# Nanobody substitutions against UPF0102 protein A3I58_02750

The target is the UPF0102 protein A3I58_02750 from an unclassified Candidatus Peregrinibacteria; the sequence shown may be one domain of it. The site addressed by the binder, a nanobody (VHH), spans strands, a helix and neighbouring loops.

Target sequence: MDKIKIGKIGESHAEQFLSSQSYEIIAKNFYCRYGEIDLIAVDFLNSRELVFVEVKTRTGDEFGEPEESVHYKKRQHILKTALHFMNISMKKAPRSWRVDVIAVKLDSQNRLKEIRHLKNIFNGN

Starting nanobody: QVQLQESGGGLVQAGGSLRLSCAASERVFRYKAAGWFRQAPGREREFLAQITSSGGRTYYAESVKDRTTISRDNAKNTVYLEMNNLNADDTGIYFCAAGILGRYGDPDEYDYWGQGTQVTVSS

In silico complex, binder last:
């Protein structure tokens, strides 16, 4: 299966999930010279935070790194990209912001099997 | 940084309509909720309407919701306010505001403000 197509299916599920949880999606596939972020949202459900979302999509029982794990190098790219977004779009840094992972598992027919929302993955680790 | 400029103010007859525009200087405006506020002389700034960054949801102050419409065109980096059936109490300076975390009713949630446009309602 084309990994790009699977990734887009996963991002669509993540977007629908966040919208159903009273998040406002404000950007998709934000790019800059430091990297990219799959979704940017505001969490109006709980915390009124700016949330940068990495979407990880898998089919079946694919072998790979744990969904909640983000390697330090990719962590730096996400952080630089998030900071760039805030710098170009806000007068000053928000009091609170976070990075989340949404893990999407698809079955062999690319139907949604499971969604996990892993909040604040860069906090204290 | 985003600069906001309101237009469309001026003198309006009672019973008439108001059509305001707010043009943003930068495309990053499309990531922001946008709102309209007004301030009459000697009064505190009053929330009128807010629209989400996508334009998917709108919120209105109860006092004006039956005669007010907020809309946006992100391709033009512009937010609009239309208000009908104006009266003398609608006289004031109308401000456009924007912010990523903006939620209606709280001006402190909006980072960027226009200079305002005067609307005067005469009988």
């Amino acid at each position: 299966m084309d990994k790009i197509k699977i990734g887009k299916i996963g991002e669509s599920h993540a977007e629908q999930f966040l919208s159903s949880q009273s998040y406002e999606i404000i950007a998709k596939n934000f790019y800059c010279r430091y990297g990219e972020i799959d979704l940017i949202a505001v969490d109006f459900l709980n915390s009124r935070e700016l949330v940068f979302v990495e979407v990880k999509t898998r089919t079946g029982d694919e072998f790979g790194e744990p969904e909640e794990s983000v390697h330090y190098k990719k962590r730096q790219h996400i952080l630089k990209t998030a900071l760039h977004f805030m710098n170009i779009s806000m007068k000053k840094a928000p009091r609170s912001w976070r990075v989340d992972v949404i893990a999407v598992k698809l079955d062999s027919q690319n139907r949604l099997k499971e969604i996990r929302h892993l909040k604040n993955i860069f906090n204290g680790n | 940084q985003v600069q906001l400029q309101e237009s469309g103010g001026g003198l309006v007859q009672a019973g008439g309509s108001l059509r305001l525009s707010c043009a943003a200087s930068e495309r990053v405006f499309r990531y922001k909720a946008a709102g309209w506020f007004r301030q009459a002389p000697g009064r505190e700034r009053e929330f009128l309407a807010q629209i989400t960054s996508s334009g998917g949801r709108t919120y209105y102050a109860e006092s004006v919701k039956d005669r007010t419409t907020i809309s946006r065109d992100n391709a033009k980096n512009t937010v609009y306010l239309e208000m009908n059936n104006l009266n003398a109490d609608d006289t004031g300076i109308y401000f456009c505001a924007a912010g990523i975390l903006g939620r209606y009713g709280d001006p402190d949630e909006y980072d960027y403000w226009g200079q305002g446009t005067q609307v005067t309602v005469s009988s």

The site comprises target Glu24 to Ala27, Phe30, Val42 and Arg48 to Leu50 in strands; Phe85, Ile88 and Ser89 in the helix; and Phe44, Met90, Lys91 and Pro94 in loops. Numbering is sequential along each chain and follows no antibody scheme.

All structures and binding outcomes here are computational predictions, and none comes from an assay. Each mutant is built on and compared with the template, meaning the best nanobody so far.

## 1. T52R

T52R, in CDR2, is predicted to impair binding severely. The binder's Thr52 rests against target Glu24, whereas the mutant cannot be placed reliably on the target. Arginine could in principle pair with glutamate, but its long side chain may not fit where the compact threonine sits. The template is unchanged.

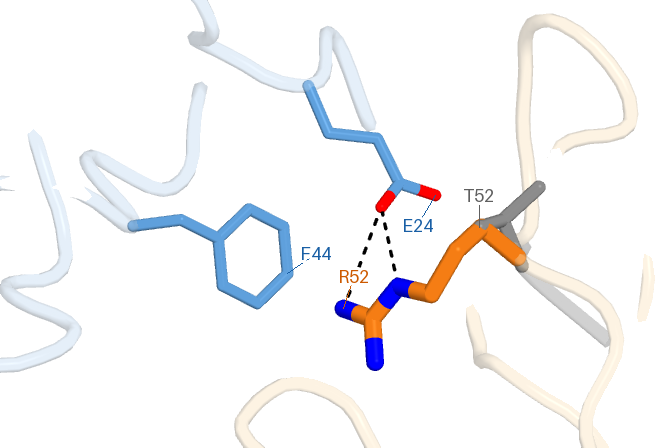
T52R beside target Glu24 and Phe44, with the old side chain in gray, the new one in orange and target residues in blue. Here and below, any dashes link polar atoms that lie close in one sampled model; the text counts only contacts that most of the models share.

## 2. L101K+E109D+Y112F

The predicted effect of L101K+E109D+Y112F, all in CDR3, is strongly negative. In the template, Leu101 touches target Val42, Glu109 forms a salt bridge with target Arg48, and Tyr112 lies against target Lys91. The mutant adds a charge, shortens the acidic side chain and removes a hydroxyl. No dependable binding mode emerges, and this mutant alone cannot apportion the loss. None of the substitutions is kept.

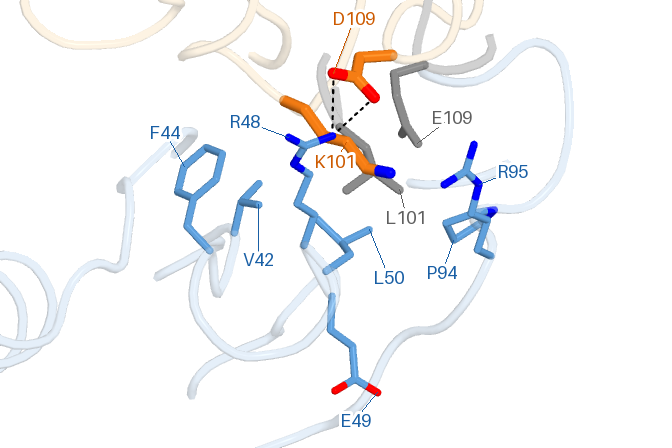
L101K+E109D with target residues including Val42, Phe44, Arg48 and Leu50.

## 3. L101K

L101K alone is expected to reduce affinity sharply. Leucine offers target Val42 a nonpolar partner, and with lysine the complex becomes uncertain, plausibly because shielding a charge from water beside valine is costly. This substitution could account for the previous result, which leaves the effects of E109D and Y112F unknown. Leu101 stays.

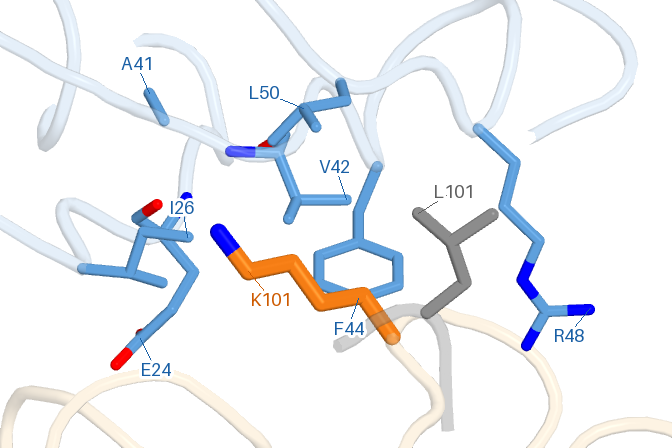
L101K overlaid on the template's pose, near target Val42, Phe44, Arg48 and Leu50.

## 4. R103Q

R103Q leaves predicted binding essentially unchanged. Arg103 in CDR3 contacts target Phe44 and Arg48, bringing like charges close together. Glutamine gives up the phenylalanine contact but hydrogen-bonds to target Arg48, and the binder's Asp111 gains a backbone hydrogen bond to target Lys91. Gains and losses may cancel. The template retains Arg103.

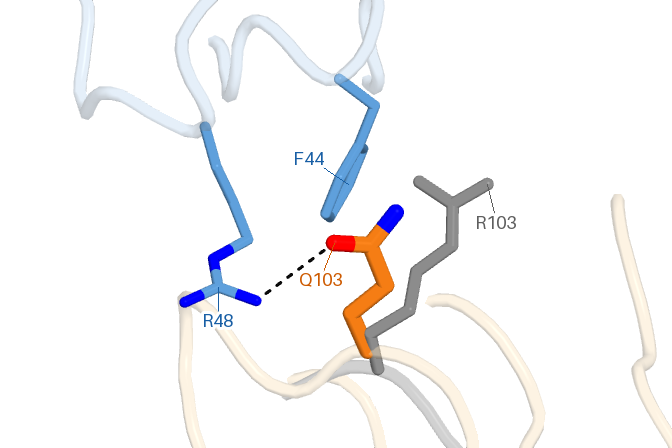
R103Q with target Phe44 and Arg48.

## 5. Y31A

For Y31A, in CDR1, the predicted effect is negative. The binder's Tyr31 spans target Ile26, Ala27, Phe30 and Phe85, of which alanine reaches only Ile26. New contacts appear elsewhere: Gln50 hydrogen-bonds to target Arg48, the Ser54 backbone bonds to target Glu24, and Arg57 meets target Ser22. They apparently do not make up for the lost aromatic packing, and tyrosine stays.

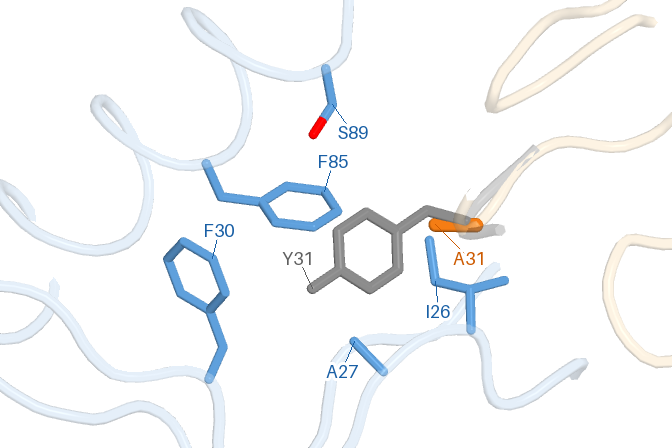
Y31A with target Ile26, Ala27, Phe30, Phe85 and Ser89.

## 6. S54W

S54W is predicted to impair binding greatly. Ser54 in CDR2 hydrogen-bonds to target Glu24, while the mutant has no well-defined position on the target. Tryptophan removes the hydroxyl and adds a large ring system, so, as with T52R, crowding is a reasonable inference. The substitution is dropped.

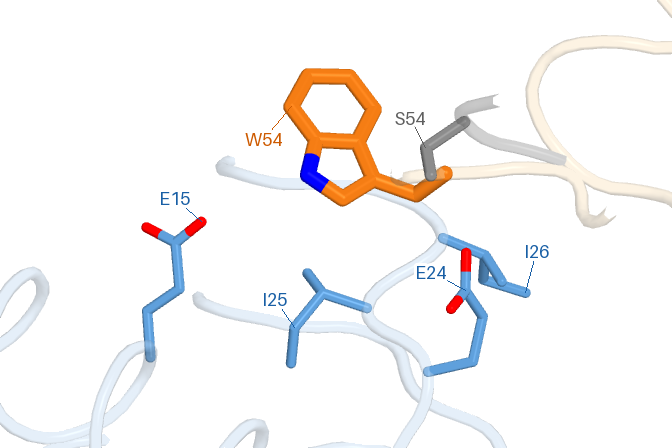
S54W overlaid on the template's pose, with target Glu15, Glu24, Ile25 and Ile26.

## 7. V28T+R57V+G102Y

V28T+R57V+G102Y is expected to enhance affinity. In CDR3, Gly102 only grazes target Phe44, whereas tyrosine lies across target Val42, Arg48, Glu49 and Leu50. In CDR1, Thr28 brushes target Ile88, where valine has no consistent contact. Position 57 in CDR2 makes no steady contact as either residue.

The surroundings also shift. The binder's Ser53 gains a backbone hydrogen bond to target Glu24, Tyr104 meets target Phe44, Ile100 trades target Ser89 for Ile26, and Leu101 loosens from target Val42. Covering a partly nonpolar patch with a ring is a plausible benefit, but no substitution is tested alone. All three enter the template.

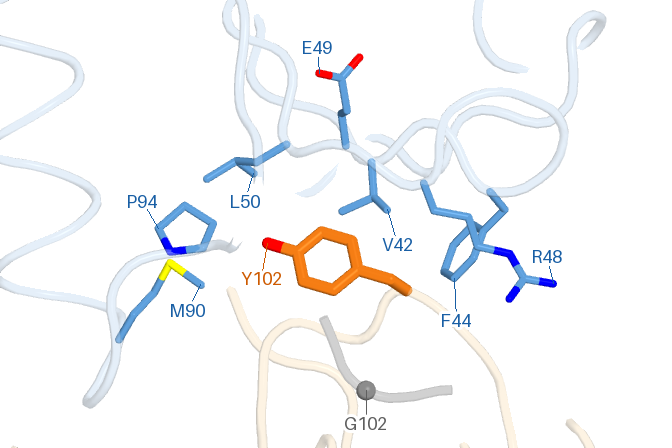
G102Y, with the previous binder overlaid on the new pose, among target Val42, Phe44, Arg48, Glu49 and Leu50.

## 8. R30K

R30K is expected to reduce affinity. At this CDR1 position, arginine and lysine both carry a positive charge and only skim target Ile26, so the contacts do not explain the loss. The binder keeps Arg30.

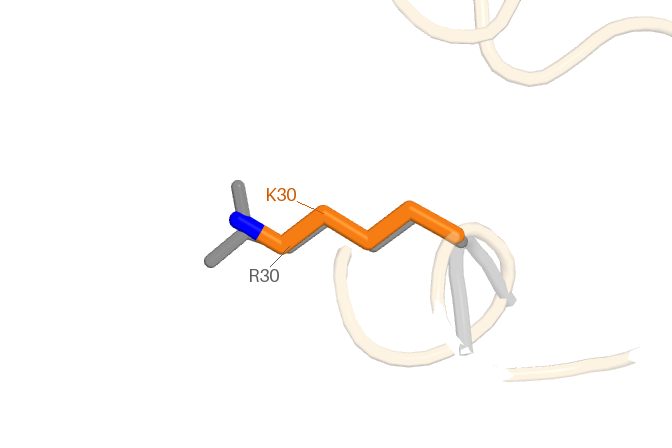
R30K, with no target residue near enough to be drawn.

## 9. Y31K+S53F+Y102P

Y31K+S53F+Y102P has a strongly negative predicted effect. In the template, Tyr31 sits against target Ala27, Phe30 and Phe85; Ser53 hydrogen-bonds to target Glu24 and touches target Ile26; and Tyr102 covers the patch around target Val42. The mutant, which yields no reliable complex, loses both rings and the serine hydroxyl, and proline also restricts the CDR3 backbone. Any of these could contribute, and none is carried forward.

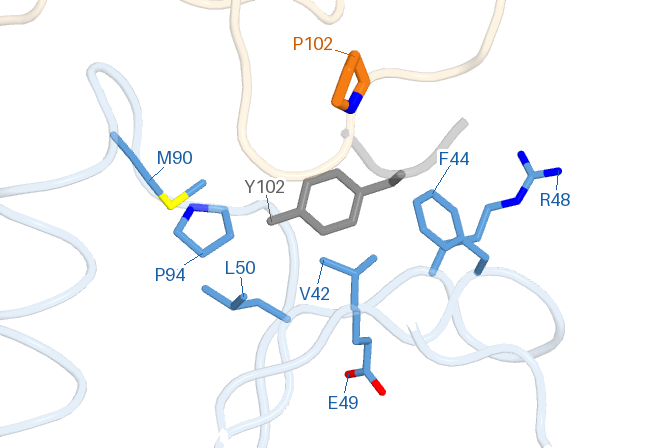
Y102P overlaid on the template's pose, near target Val42, Phe44, Arg48, Glu49 and Leu50.

## 10. Y102W

Y102W is predicted to impair binding. Tryptophan contacts target Val42, Arg48, Glu49 and Leu50 just as tyrosine does, so the partners alone offer no explanation. The larger ring may fit less comfortably, or the hydroxyl may matter. Tyr102 remains in the template.

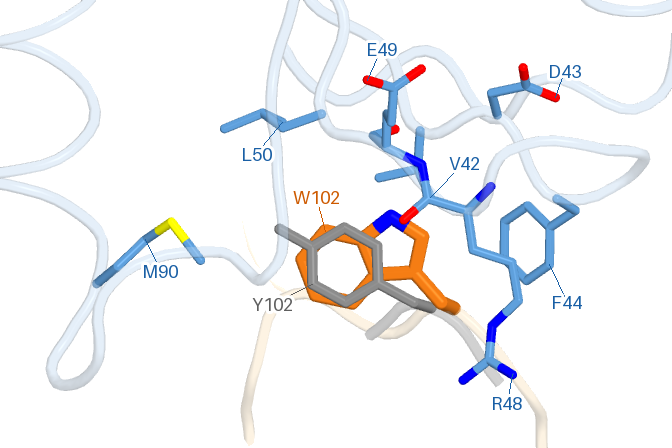
Y102W with target residues including Val42, Arg48, Glu49 and Leu50.

## 11. T28I

The predicted effect of T28I is negative. Isoleucine turns threonine's marginal contact with target Ile88 into fuller packing, so added nonpolar contact is no guarantee of a gain. A smaller, polar side chain may better suit this edge of the interface. Thr28 is retained.

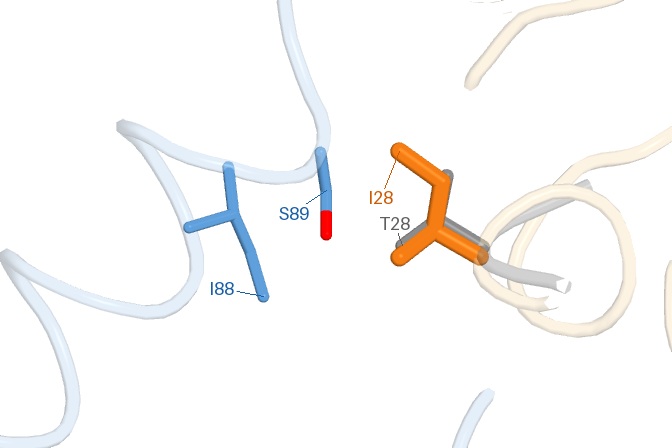
T28I with target Ile88 and Ser89.

## 12. Y31I

Y31I is expected to reduce affinity substantially. Tyrosine's contacts with target Ala27, Phe30 and Phe85 give way to an uncertain binding mode. Isoleucine is hydrophobic but branches near the backbone, which suggests that the flat shape and reach of the ring matter beyond hydrophobicity. The template keeps Tyr31.

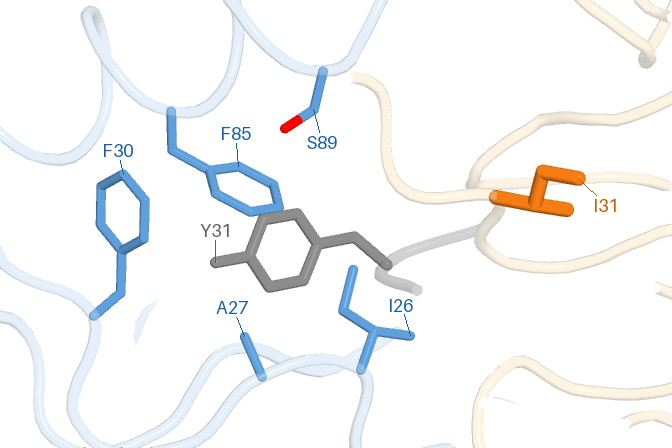
Y31I overlaid on the template's pose, near target Ala27, Phe30 and Phe85.

## 13. Y31L+S53T+L101H

Y31L+S53T+L101H is predicted to impair binding severely. It removes the ring facing target Phe30 and Phe85, adds a methyl group to the serine that bonds to target Glu24, and puts a polar ring where leucine lightly touches target Val42 and Phe44. The mutant cannot be positioned with confidence. Losing the binder's Tyr31 is a plausible cause, but the other substitutions may share responsibility. All are discarded.

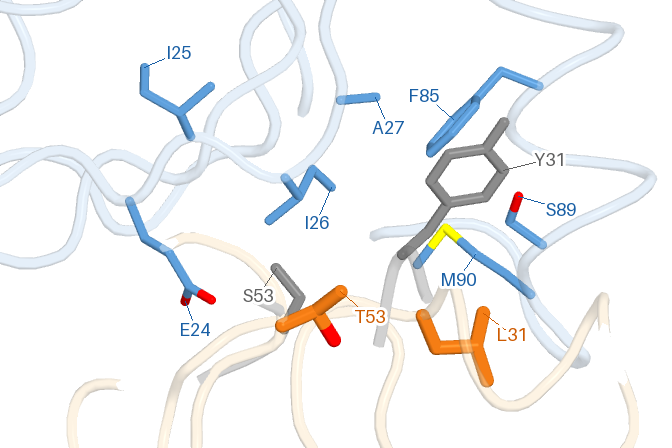
Y31L+S53T overlaid on the template's pose, near target Glu24, Ile26, Ala27 and Phe85.

## 14. K32Q

K32Q, in CDR1, is predicted to improve binding. Lysine hydrogen-bonds to the backbone of target Ser89 and also rests against that residue; glutamine keeps just the hydrogen bond. A neutral amide may supply this bond at a lower cost in lost hydration, or avoid repulsion from target Lys91. Gln32 joins the template.

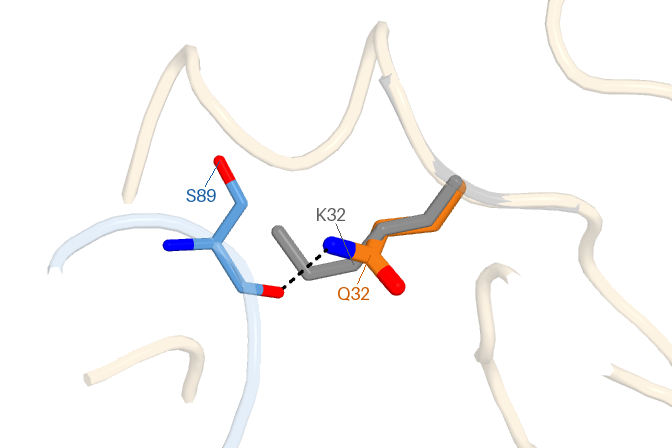
K32Q with target Ser89.

## 15. Y112G

Y112G is expected to reduce affinity. Tyr112 in CDR3 lies along target Lys91 and hydrogen-bonds to its backbone, whereas glycine hardly reaches it. The loss of both interactions is the likely cause, perhaps together with a more flexible loop. Tyrosine stays.

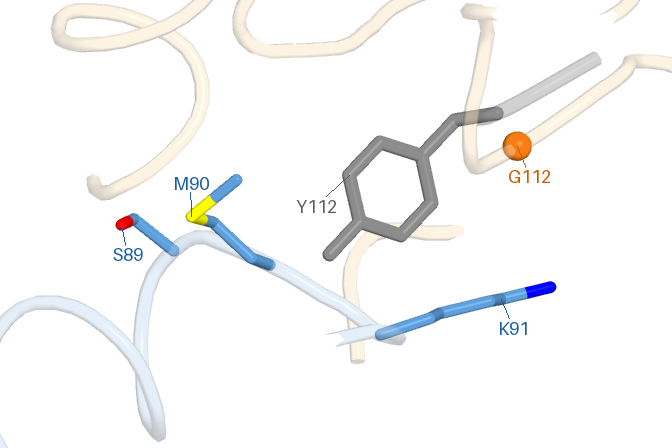
Y112G with target Ser89, Met90 and Lys91.

## 16. D111F

For D111F, the predicted effect is strongly negative. Phenylalanine preserves this CDR3 position's packing and backbone hydrogen bond with target Lys91 and adds contact with target Met90, while the binder's Arg103 gains contact with target Arg48. These contacts do not explain the loss. One possibility is that aspartate's negative charge is valuable beside the lysine. Asp111 is kept.

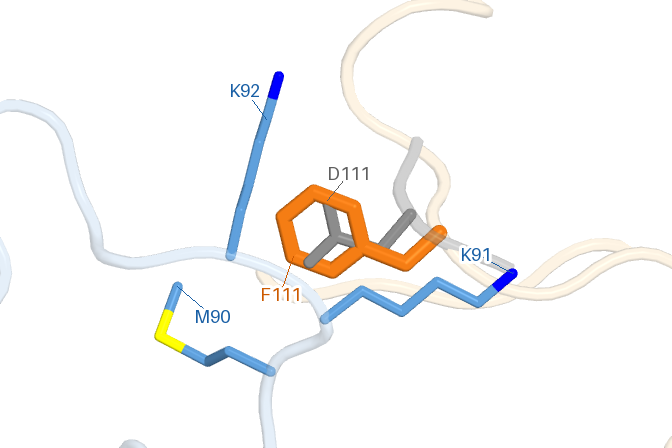
D111F with target Met90, Lys91 and Lys92.

## 17. Y104L

Y104L is expected to enhance affinity. In the current template, Tyr104 in CDR3 has no persistent target contact, and leucine makes none either. The only new contact is in CDR1, between Thr28 and target Ser89. The benefit may therefore be indirect, through loop shape or the way the nanobody sits. This mutant becomes the template.

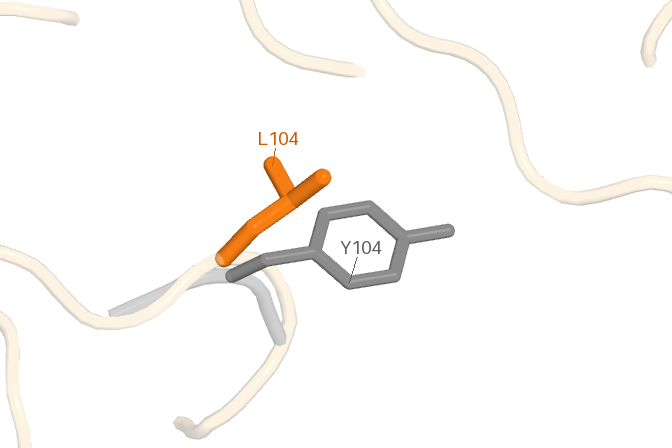
Y104L, with no target residue close enough to be shown.

## 18. Y31S

Y31S is predicted to impair binding greatly. Serine has a hydroxyl but cannot reproduce the ring's packing against target Ala27, Phe30 and Phe85, and no trustworthy complex results. Loss of the ring fits every replacement tried here, although it does not explain why alanine, on an earlier template, fares less badly. The substitution is not kept.

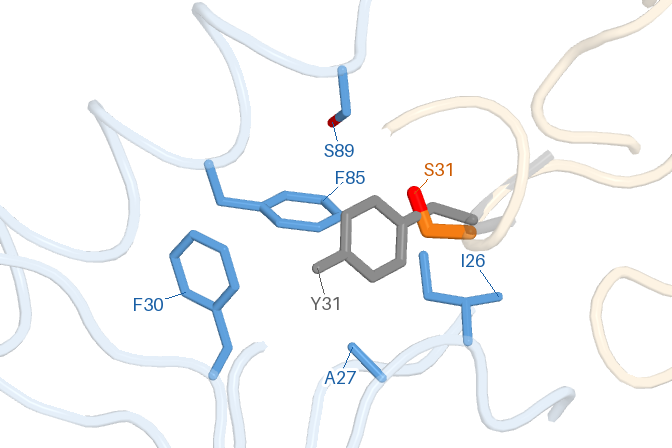
Y31S overlaid on the template's pose, near target Ala27, Phe30 and Phe85.

## The final design

The best design overall is mutant 17, which carries V28T+K32Q+R57V+G102Y+Y104L and is predicted to bind far better than the starting nanobody.

Final nanobody: QVQLQESGGGLVQAGGSLRLSCAASERTFRYQAAGWFRQAPGREREFLAQITSSGGVTYYAESVKDRTTISRDNAKNTVYLEMNNLNADDTGIYFCAAGILYRLGDPDEYDYWGQGTQVTVSS

Its interface is modelled with confidence, and CDR3 sits differently than in mutant 7. Leu101 now covers target Val42, Glu49, Leu50 and Met90 and makes a backbone hydrogen bond to target Arg48. Tyr102 instead lies against target Phe44 and hydrogen-bonds to target Glu24. A residue's modelled partners can thus change even when the residue itself does not.

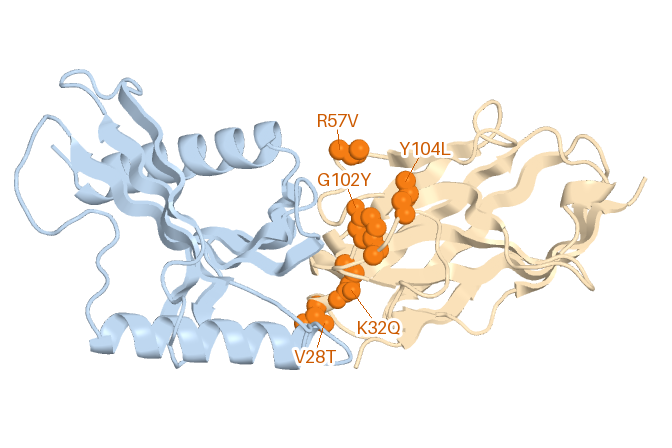
The final complex, with the target in pale blue, the binder in pale orange and side chains that differ from the start as orange spheres.

## What the target wants from a binder

In CDR1, the predictions favor tyrosine at position 31, against target Ala27, Phe30 and Phe85. They prefer glutamine to lysine at 32, for bonding to the backbone of target Ser89, and threonine to isoleucine at 28, beside target Ile88. In CDR2, they favor small hydroxyl-bearing residues at 52 and 54, near target Glu24.

In CDR3, the favored design has nonpolar Ile100 against target Ile26 and Phe85, Leu101 against the patch around target Val42, and tyrosine in preference to tryptophan at 102. Acidic Glu109 and Asp111 face target Arg48 and Lys91 respectively, and Tyr112 also holds that lysine. The roles of the binder's Ile100 and Glu109 rest on contacts alone, since neither is substituted singly. Position 103 tolerates glutamine, and leucine is preferred to tyrosine at 104 despite making no steady contact.

The predictions argue against removing the ring at binder position 31 or 112, adding bulk at 52 or 54, placing a positive charge at 101, or exchanging the acid at 111 for a nonpolar ring.